# Fitting a minibinder to an alanine-rich surface

How does a protein grip a surface that offers mostly methyl groups and backbone? That was the problem at this site on 2-amino-4-hydroxy-6-hydroxymethyldihydropteridine pyrophosphokinase, an enzyme of folate biosynthesis. Two alanine-rich helical stretches and their neighboring loops presented only a few large hydrophobic side chains to a 63-residue helical minibinder. Every structure and binding outcome here was predicted by computation, and none was measured in an experiment.

The target sequence: MQTAFVGLGANLGQAEASVRAAIAALGAVPQTTLIAASRLYRTPAWGREDQPDFINAVAQLRTGLAPLPLLEALLGIEQAFGRERRAGERWGPRTLDLDLLLYADQVIDLPQLQVPHPHLHARAFALLPLSELAPEAIIPGHGTVRRALRAIDTCGLEPIG

The starting binder: RRLSGMSFRELLQEALERYGDDPEGFAEAFAEIIEEAMKSPEDKEEFWREFLAVTREWLRRRR

Predicted starting complex, target first:
Amino acid sequence: MQTAFVGLGANLGQAEASVRAAIAALGAVPQTTLIAASRLYRTPAWGREDQPDFINAVAQLRTGLAPLPLLEALLGIEQAFGRERRAGERWGPRTLDLDLLLYADQVIDLPQLQVPHPHLHARAFALLPLSELAPEAIIPGHGTVRRALRAIDTCGLEPIG
Amino acid sequence: RRLSGMSFRELLQEALERYGDDPEGFAEAFAEIIEEAMKSPEDKEEFWREFLAVTREWLRRRR
């Protein structure tokens, strides 16, 4: 059993409901238990006044799945909530994204999967909720989650509830 | 006990038919189905299997 962290994001429709439902779905993944989830955070859609705010969260899992089977489960959840964007739509709400942020202390560099997520250390919308669950977790190459969070601006992120 | 004796496949298919173009409604229906699935390990396994099957079929039909 390994500890994994999954980032969730959405800004289409009731994004809060979608994120909460996706967190629950993570508990239904085979060989996997949902250990904890962060608060949900609201972020304005910067530069896009006509888009809804983003909703982000992080879930902590304990899993017997290897990284690629776990990624496949995450993609299955995304597909259940997603609709394909029509050709020619330049701007649009996102339905649901799930990203594997960390998998134990592993560094994974495959065409279909990079762990730690390559931009994790610079993304406040992932680092802030992740810090609620695992502030001392190591982001290989970037120190602890807490240290990475100190180096970035979290202005505009508001917890929900 | 499952809702109304329906299988997870039937529950998921109904949610997609009713809310396929309504992301909010689908998310709410889906959350209820998940809560039912979490009542036992057997329900969890059945749910996940049916979830993958139903989702793949739905996406295939919508092209």

At the outset, the binder's second helix laid F26 and F30 against target F81, and I34 and M38 along the target stretch from A24 to A28. Its third helix contributed hydrogen bonds from K44 and an aromatic row of F47, W48 and F51. Each candidate was made from the running best and compared with it.

## 1. E24->Y and F30->K

The first candidate combined E24->Y and F30->K in the second helix, and it scored below the starting design. Binder E24 had rested on target Q14, and F30 on target A25 and F81, but the variant could not be placed reliably. A charge in that nonpolar patch was a plausible cause, although the two substitutions were not tested separately.

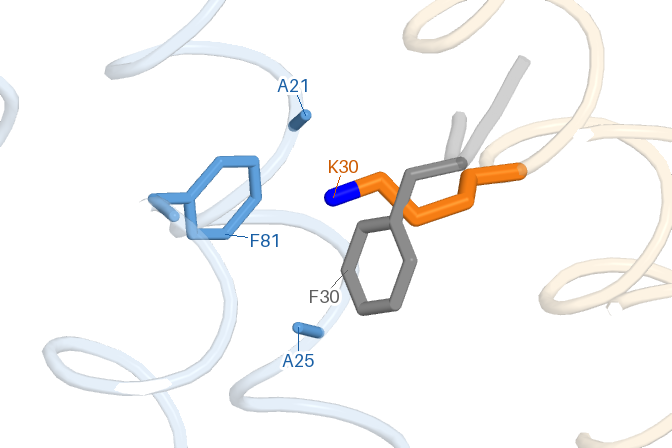
F30->K near target A21, A25 and F81, with the old side chain gray, the new one orange and target residues blue. Dashes in these pictures mark polar contacts in a single prediction; some don't hold up in repeat predictions, and the text doesn't count them.

## 2. W58->R

W58->R, in the third helix, left predicted binding about the same. Neither side chain kept up a contact with the target, which probably explained why so drastic a chemical change mattered so little. The starting design remained the running best.

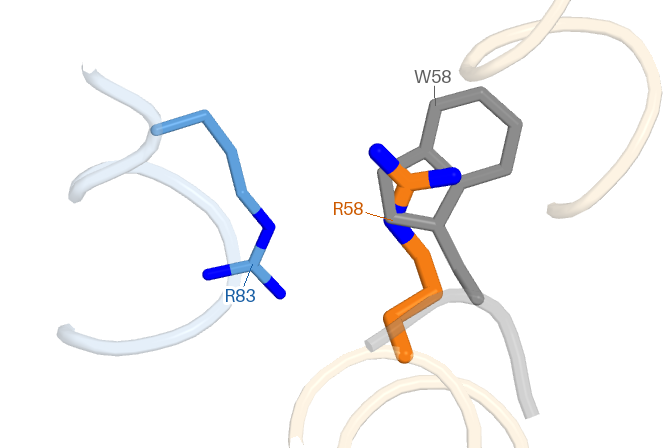
W58->R, shown with target R83.

## 3. E24->I

With E24->I in the second helix, the candidate scored about level with the running best and was not kept. Isoleucine lay against target Q14 as glutamate had, suggesting that this contact did not depend on a negative charge.

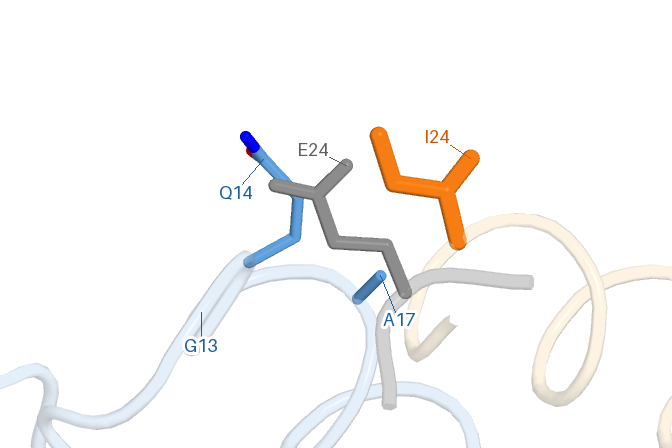
E24->I, shown with target G13, Q14 and A17.

## 4. I34->T

I34->T, farther along that helix, brought no clear predicted gain or loss. Isoleucine had covered target A24 and A25, whereas the smaller, more polar threonine reached only A24. The binder also shifted on the target, perhaps offsetting the missing contact. Isoleucine stayed.

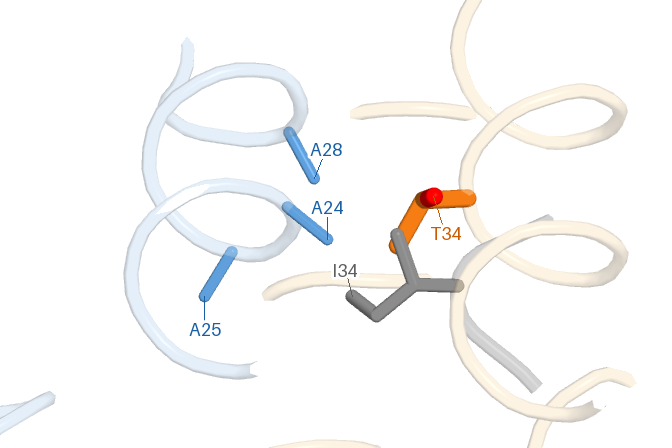
I34->T, shown with target A24, A25 and A28.

## 5. I34->Y

At the same position, I34->Y made a poorer predicted binder. In place of isoleucine's fit against target A24 and A25, the calculation found no dependable arrangement for the complex. The larger ring may have been hard to accommodate in this design, and the candidate was set aside.

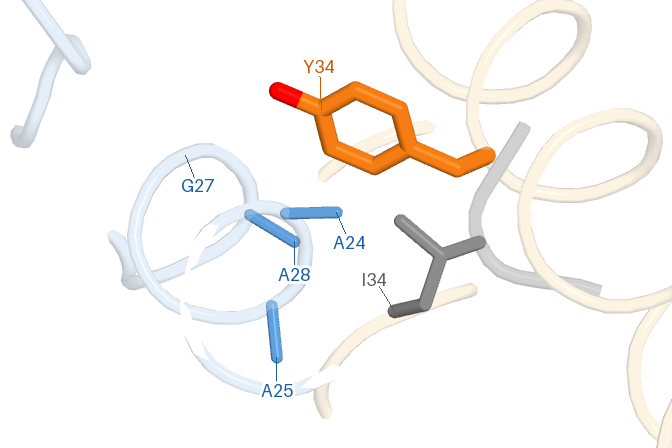
I34->Y, shown with target A24, A25, G27 and A28.

## 6. L16->F

L16->F, in the first helix, produced a large predicted gain. Leucine had made no lasting contact, but phenylalanine reached target A80. Its longer, flat side chain presumably bridged the gap and covered the alanine's methyl group, drawing the first helix into the interface. This candidate became the running best.

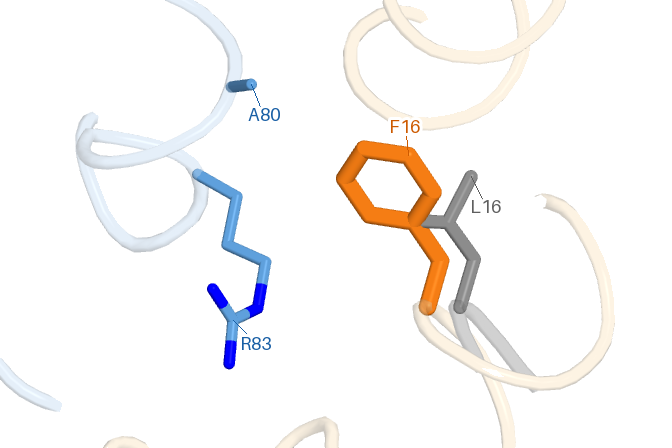
L16->F, shown with target A80 and R83.

## 7. A31->L

A31->L, in the second helix, was favored by the calculation. Where alanine had no persistent partner, leucine settled against target A21. The likely benefit was extra buried nonpolar surface, with the binder supplying the reach that a target alanine lacks. L31 was carried forward alongside F16.

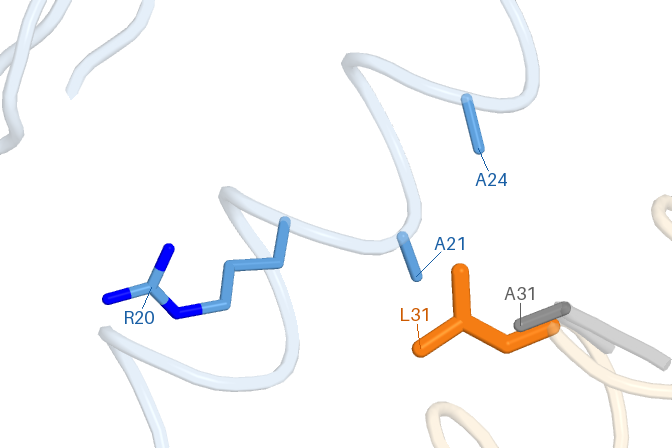
A31->L, shown with target R20, A21 and A24.

## 8. A27->K

One helical turn away, A27->K scored far below the running best. Alanine had touched target A17. Lysine kept that contact, added target S18 and F81, and hydrogen-bonded to S18 and the Q14 backbone. Elsewhere, binder F16 gained target R83, and binder I34 traded target A24 for A28.

These added contacts did not explain the loss. Possibly the new hydrogen bonds failed to repay the cost of stripping water from a charged group. Alanine was retained.

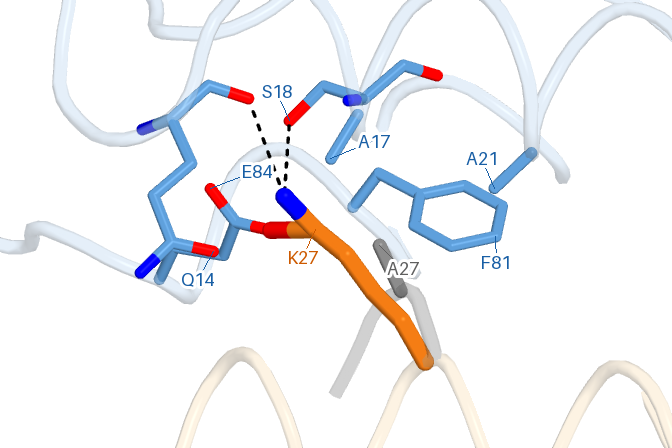
A27->K, shown with target Q14, A17, S18, A21, F81 and E84.

## 9. F26->I and K44->Y

The pairing of F26->I in the second helix with K44->Y in the third was strongly disfavored by the calculation. Binder F26 had leaned on target F81, while K44 had lain over target A28 and hydrogen-bonded to the backbone of G27 and T32. No trustworthy complex emerged. Losing either the aromatic pairing or the lysine's bonds could have been responsible, and neither substitution was kept.

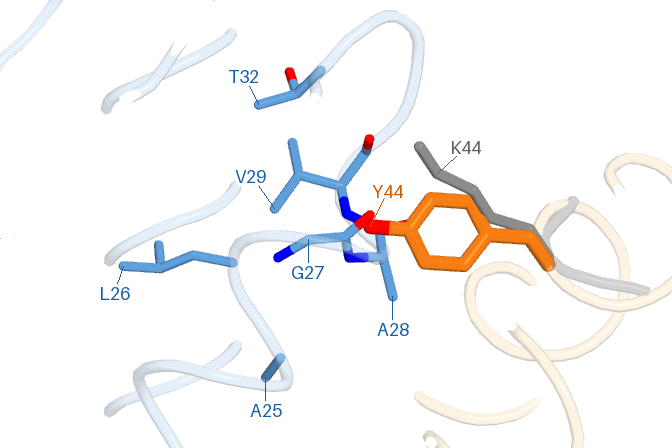
K44->Y, with the variant overlaid on the earlier design's pose, near target A25, L26, G27, A28, V29 and T32.

## 10. K44->S

The candidate carrying K44->S alone was predicted to bind worse. Serine only grazed target A28, and the hydrogen bonds to target G27 and T32 disappeared. Serine can donate a hydrogen bond, but it was apparently too short to reach those backbone carbonyls. Lysine stayed.

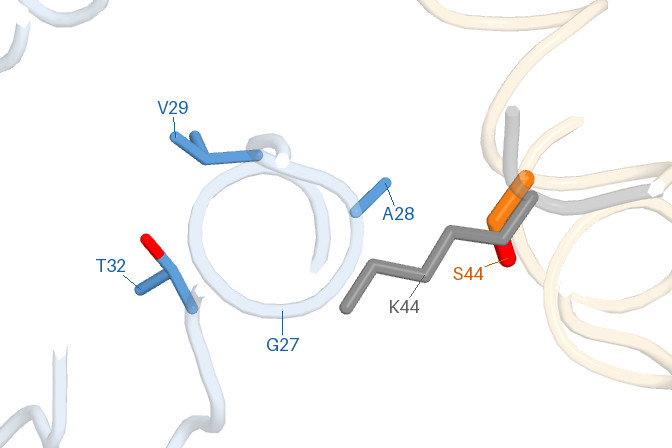
K44->S, shown with target G27, A28, V29 and T32.

## 11. F51->Q

F51->Q, in the third helix, gave a predicted loss and was dropped. Phenylalanine had spread across target G76, I77 and A80, whereas glutamine merely brushed G76 and A80. Binder F26 picked up target A80, while binder F30 lost target A25. A flexible amide seemed a poor substitute for a broad ring on this nonpolar patch.

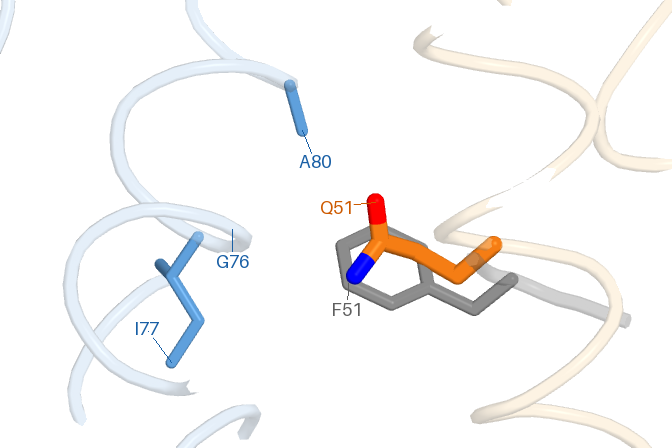
F51->Q, shown with target G76, I77 and A80.

## 12. T55->W

A turn farther along, T55->W made a much poorer predicted binder. Threonine had sat against target Q79 and A80, and with tryptophan the binder's placement became uncertain. There was probably too little room for an indole between the helices, and threonine remained.

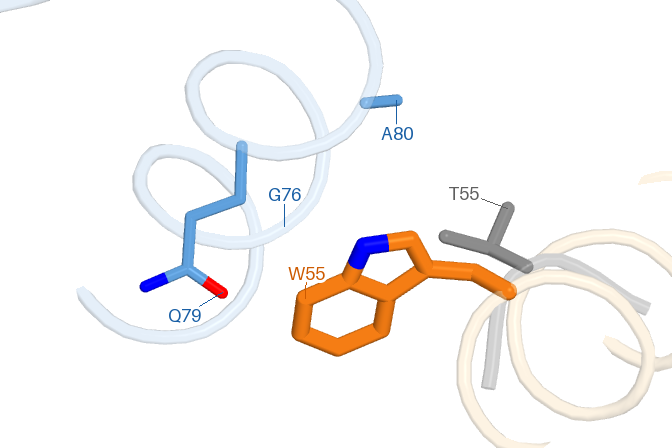
T55->W, shown with target G76, Q79 and A80.

## 13. I34->Y and E45->R

Together, I34->Y in the second helix and E45->R in the third scored above the running best, and both were carried forward. Isoleucine had contacted target A24 and A25. Tyrosine instead covered A24 and A28 and hydrogen-bonded to the A24 backbone, chemistry suited to a surface whose small side chains leave the backbone accessible. Binder position 45 made no sustained target contact before or after.

Why had tyrosine fared differently in candidate 5? The binder now carried F16 and L31, which may have seated it differently, and R45 may have altered its electrostatics or helix stability. The gain could not be assigned to either substitution alone.

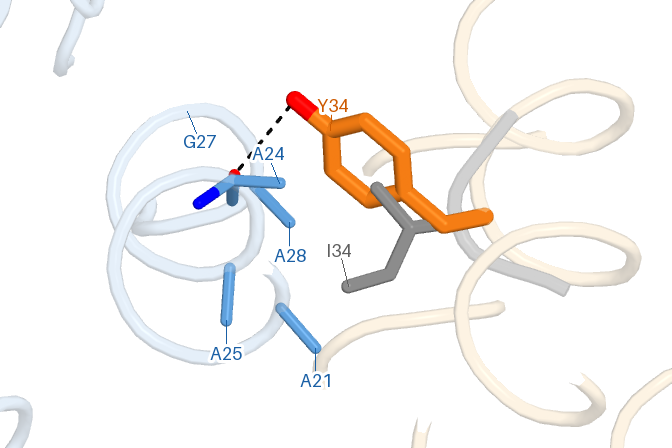
I34->Y, shown with target A21, A24, A25, G27 and A28.

## 14. L31->F

L31->F, in the second helix, brought a large predicted loss. The ring met target A24 in place of leucine's partner, A21, and binder K44 gained a hydrogen bond to the backbone of target V29. Leucine, which was kept, had now outscored both a smaller and a larger residue, suggesting that this position needed a particular size and shape.

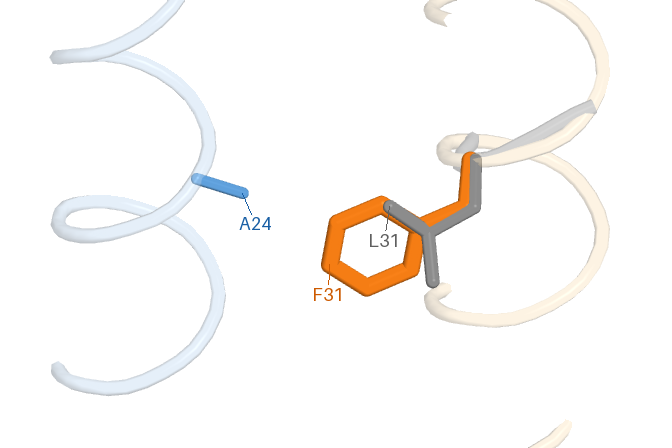
L31->F near target A24, with the old binder overlaid on the new pose.

## 15. W48->L

With W48->L in the third helix, the candidate was predicted to bind far worse. Tryptophan had spanned target A28, V29, P30, A73 and I77, linking both sides of the site. The leucine variant found no convincing placement, plausibly because its smaller side chain could not cover that span. W48 stayed.

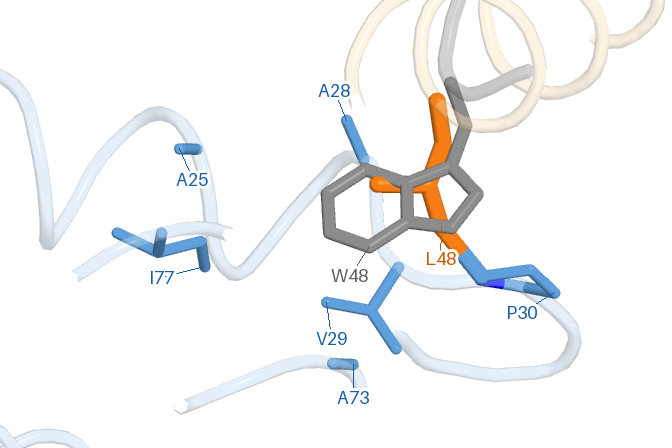
W48->L, shown with target A25, A28, V29, P30, A73 and I77.

## 16. F51->L

F51->L scored far below the running best and was discarded. Phenylalanine had rested on target I77 and A80 in this design, and with leucine the complex was no longer well defined. Since both glutamine and leucine lost here, the ring's broad shape seemed to matter beyond hydrophobicity alone.

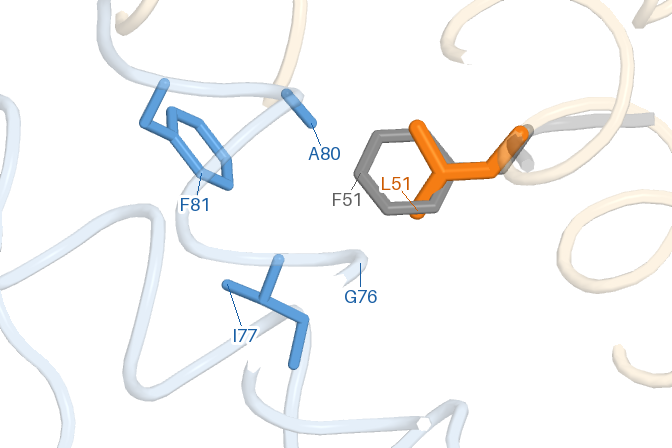
F51->L, shown with target G76, I77, A80 and F81.

## 17. F16->K and Y34->A

The calculation strongly disfavored F16->K in the first helix combined with Y34->A in the second. Lysine replaced the ring's contact with target A80 by a hydrogen bond to that residue's backbone. Alanine scarcely reached target A24, losing tyrosine's hydrogen bond and its contact with A28. Both substitutions probably reduced nonpolar burial, but their shares of the loss were unknown. Neither was kept.

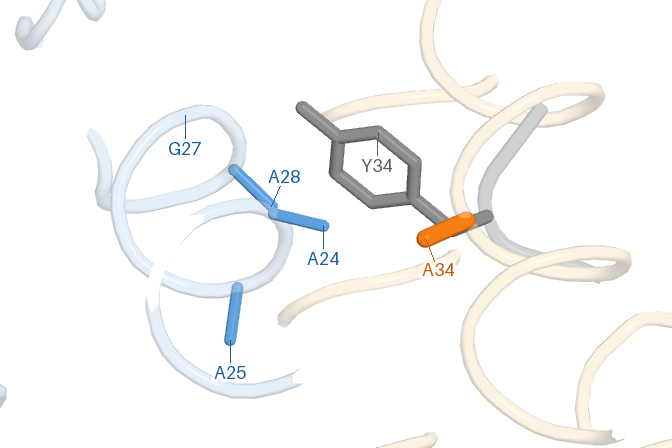
Y34->A, shown with target A24, A25, G27 and A28.

## 18. K44->S

K44->S, now made in the binder carrying Y34 and R45, gave a large predicted loss. Lysine had still touched target A28 and bonded to the backbone of G27 and T32, and this time the serine variant could not be positioned with any assurance. That supported reading the lysine as an anchor, and it was retained.

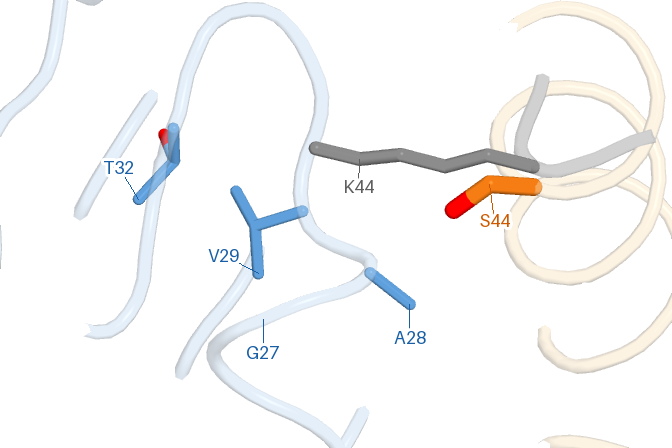
K44->S, with the variant overlaid on the earlier design's pose, near target G27, A28, V29 and T32.

## The resulting design and its lessons

The best design overall was candidate 13, which carried L16->F, A31->L, I34->Y and E45->R. It scored far above the start, and its interface was predicted with confidence.

Its sequence: RRLSGMSFRELLQEAFERYGDDPEGFAEAFLEIYEEAMKSPEDKREFWREFLAVTREWLRRRR

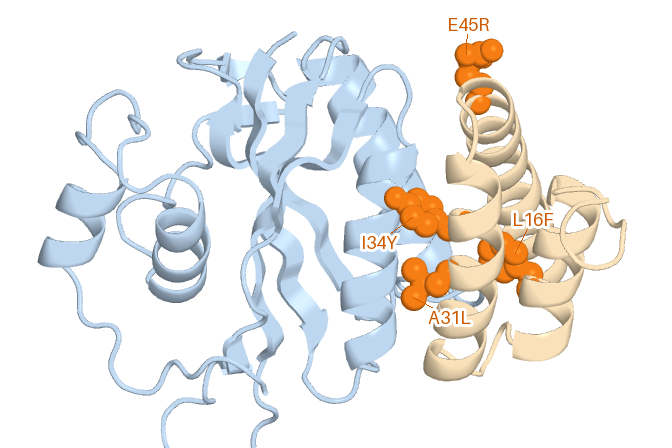
The whole final complex, with the target pale blue, the binder pale orange and side chains that differ from the start as orange spheres.

What, then, did this target want? The predictions favored nonpolar side chains sized to cover its small residues: binder F16 on target A80, L31 on target A21, W48 reaching from target A28 to I77, and F51 on target I77 and A80. Binder F26 and F30 both met target F81, though their importance was less certain because each was changed only as part of a pair.

Among polar contacts, the predictions favored the long donor K44, which reached the target backbone at G27 and T32. Binder Y34 combined ring contact with a backbone hydrogen bond, but was favored only in the company of F16, L31 and R45. Binder positions 24 and 58 each tolerated the one substitution tested alone.

The changes to avoid, by these predictions, were shortening K44, giving up the rings at 48 or 51, and introducing lysine at 27, phenylalanine at 31 or tryptophan at 55. Extra hydrogen bonds did not guarantee a gain. The favored binder kept compact residues at 27 and 55, a medium aliphatic one at 31, and broad rings over the target's nonpolar patches.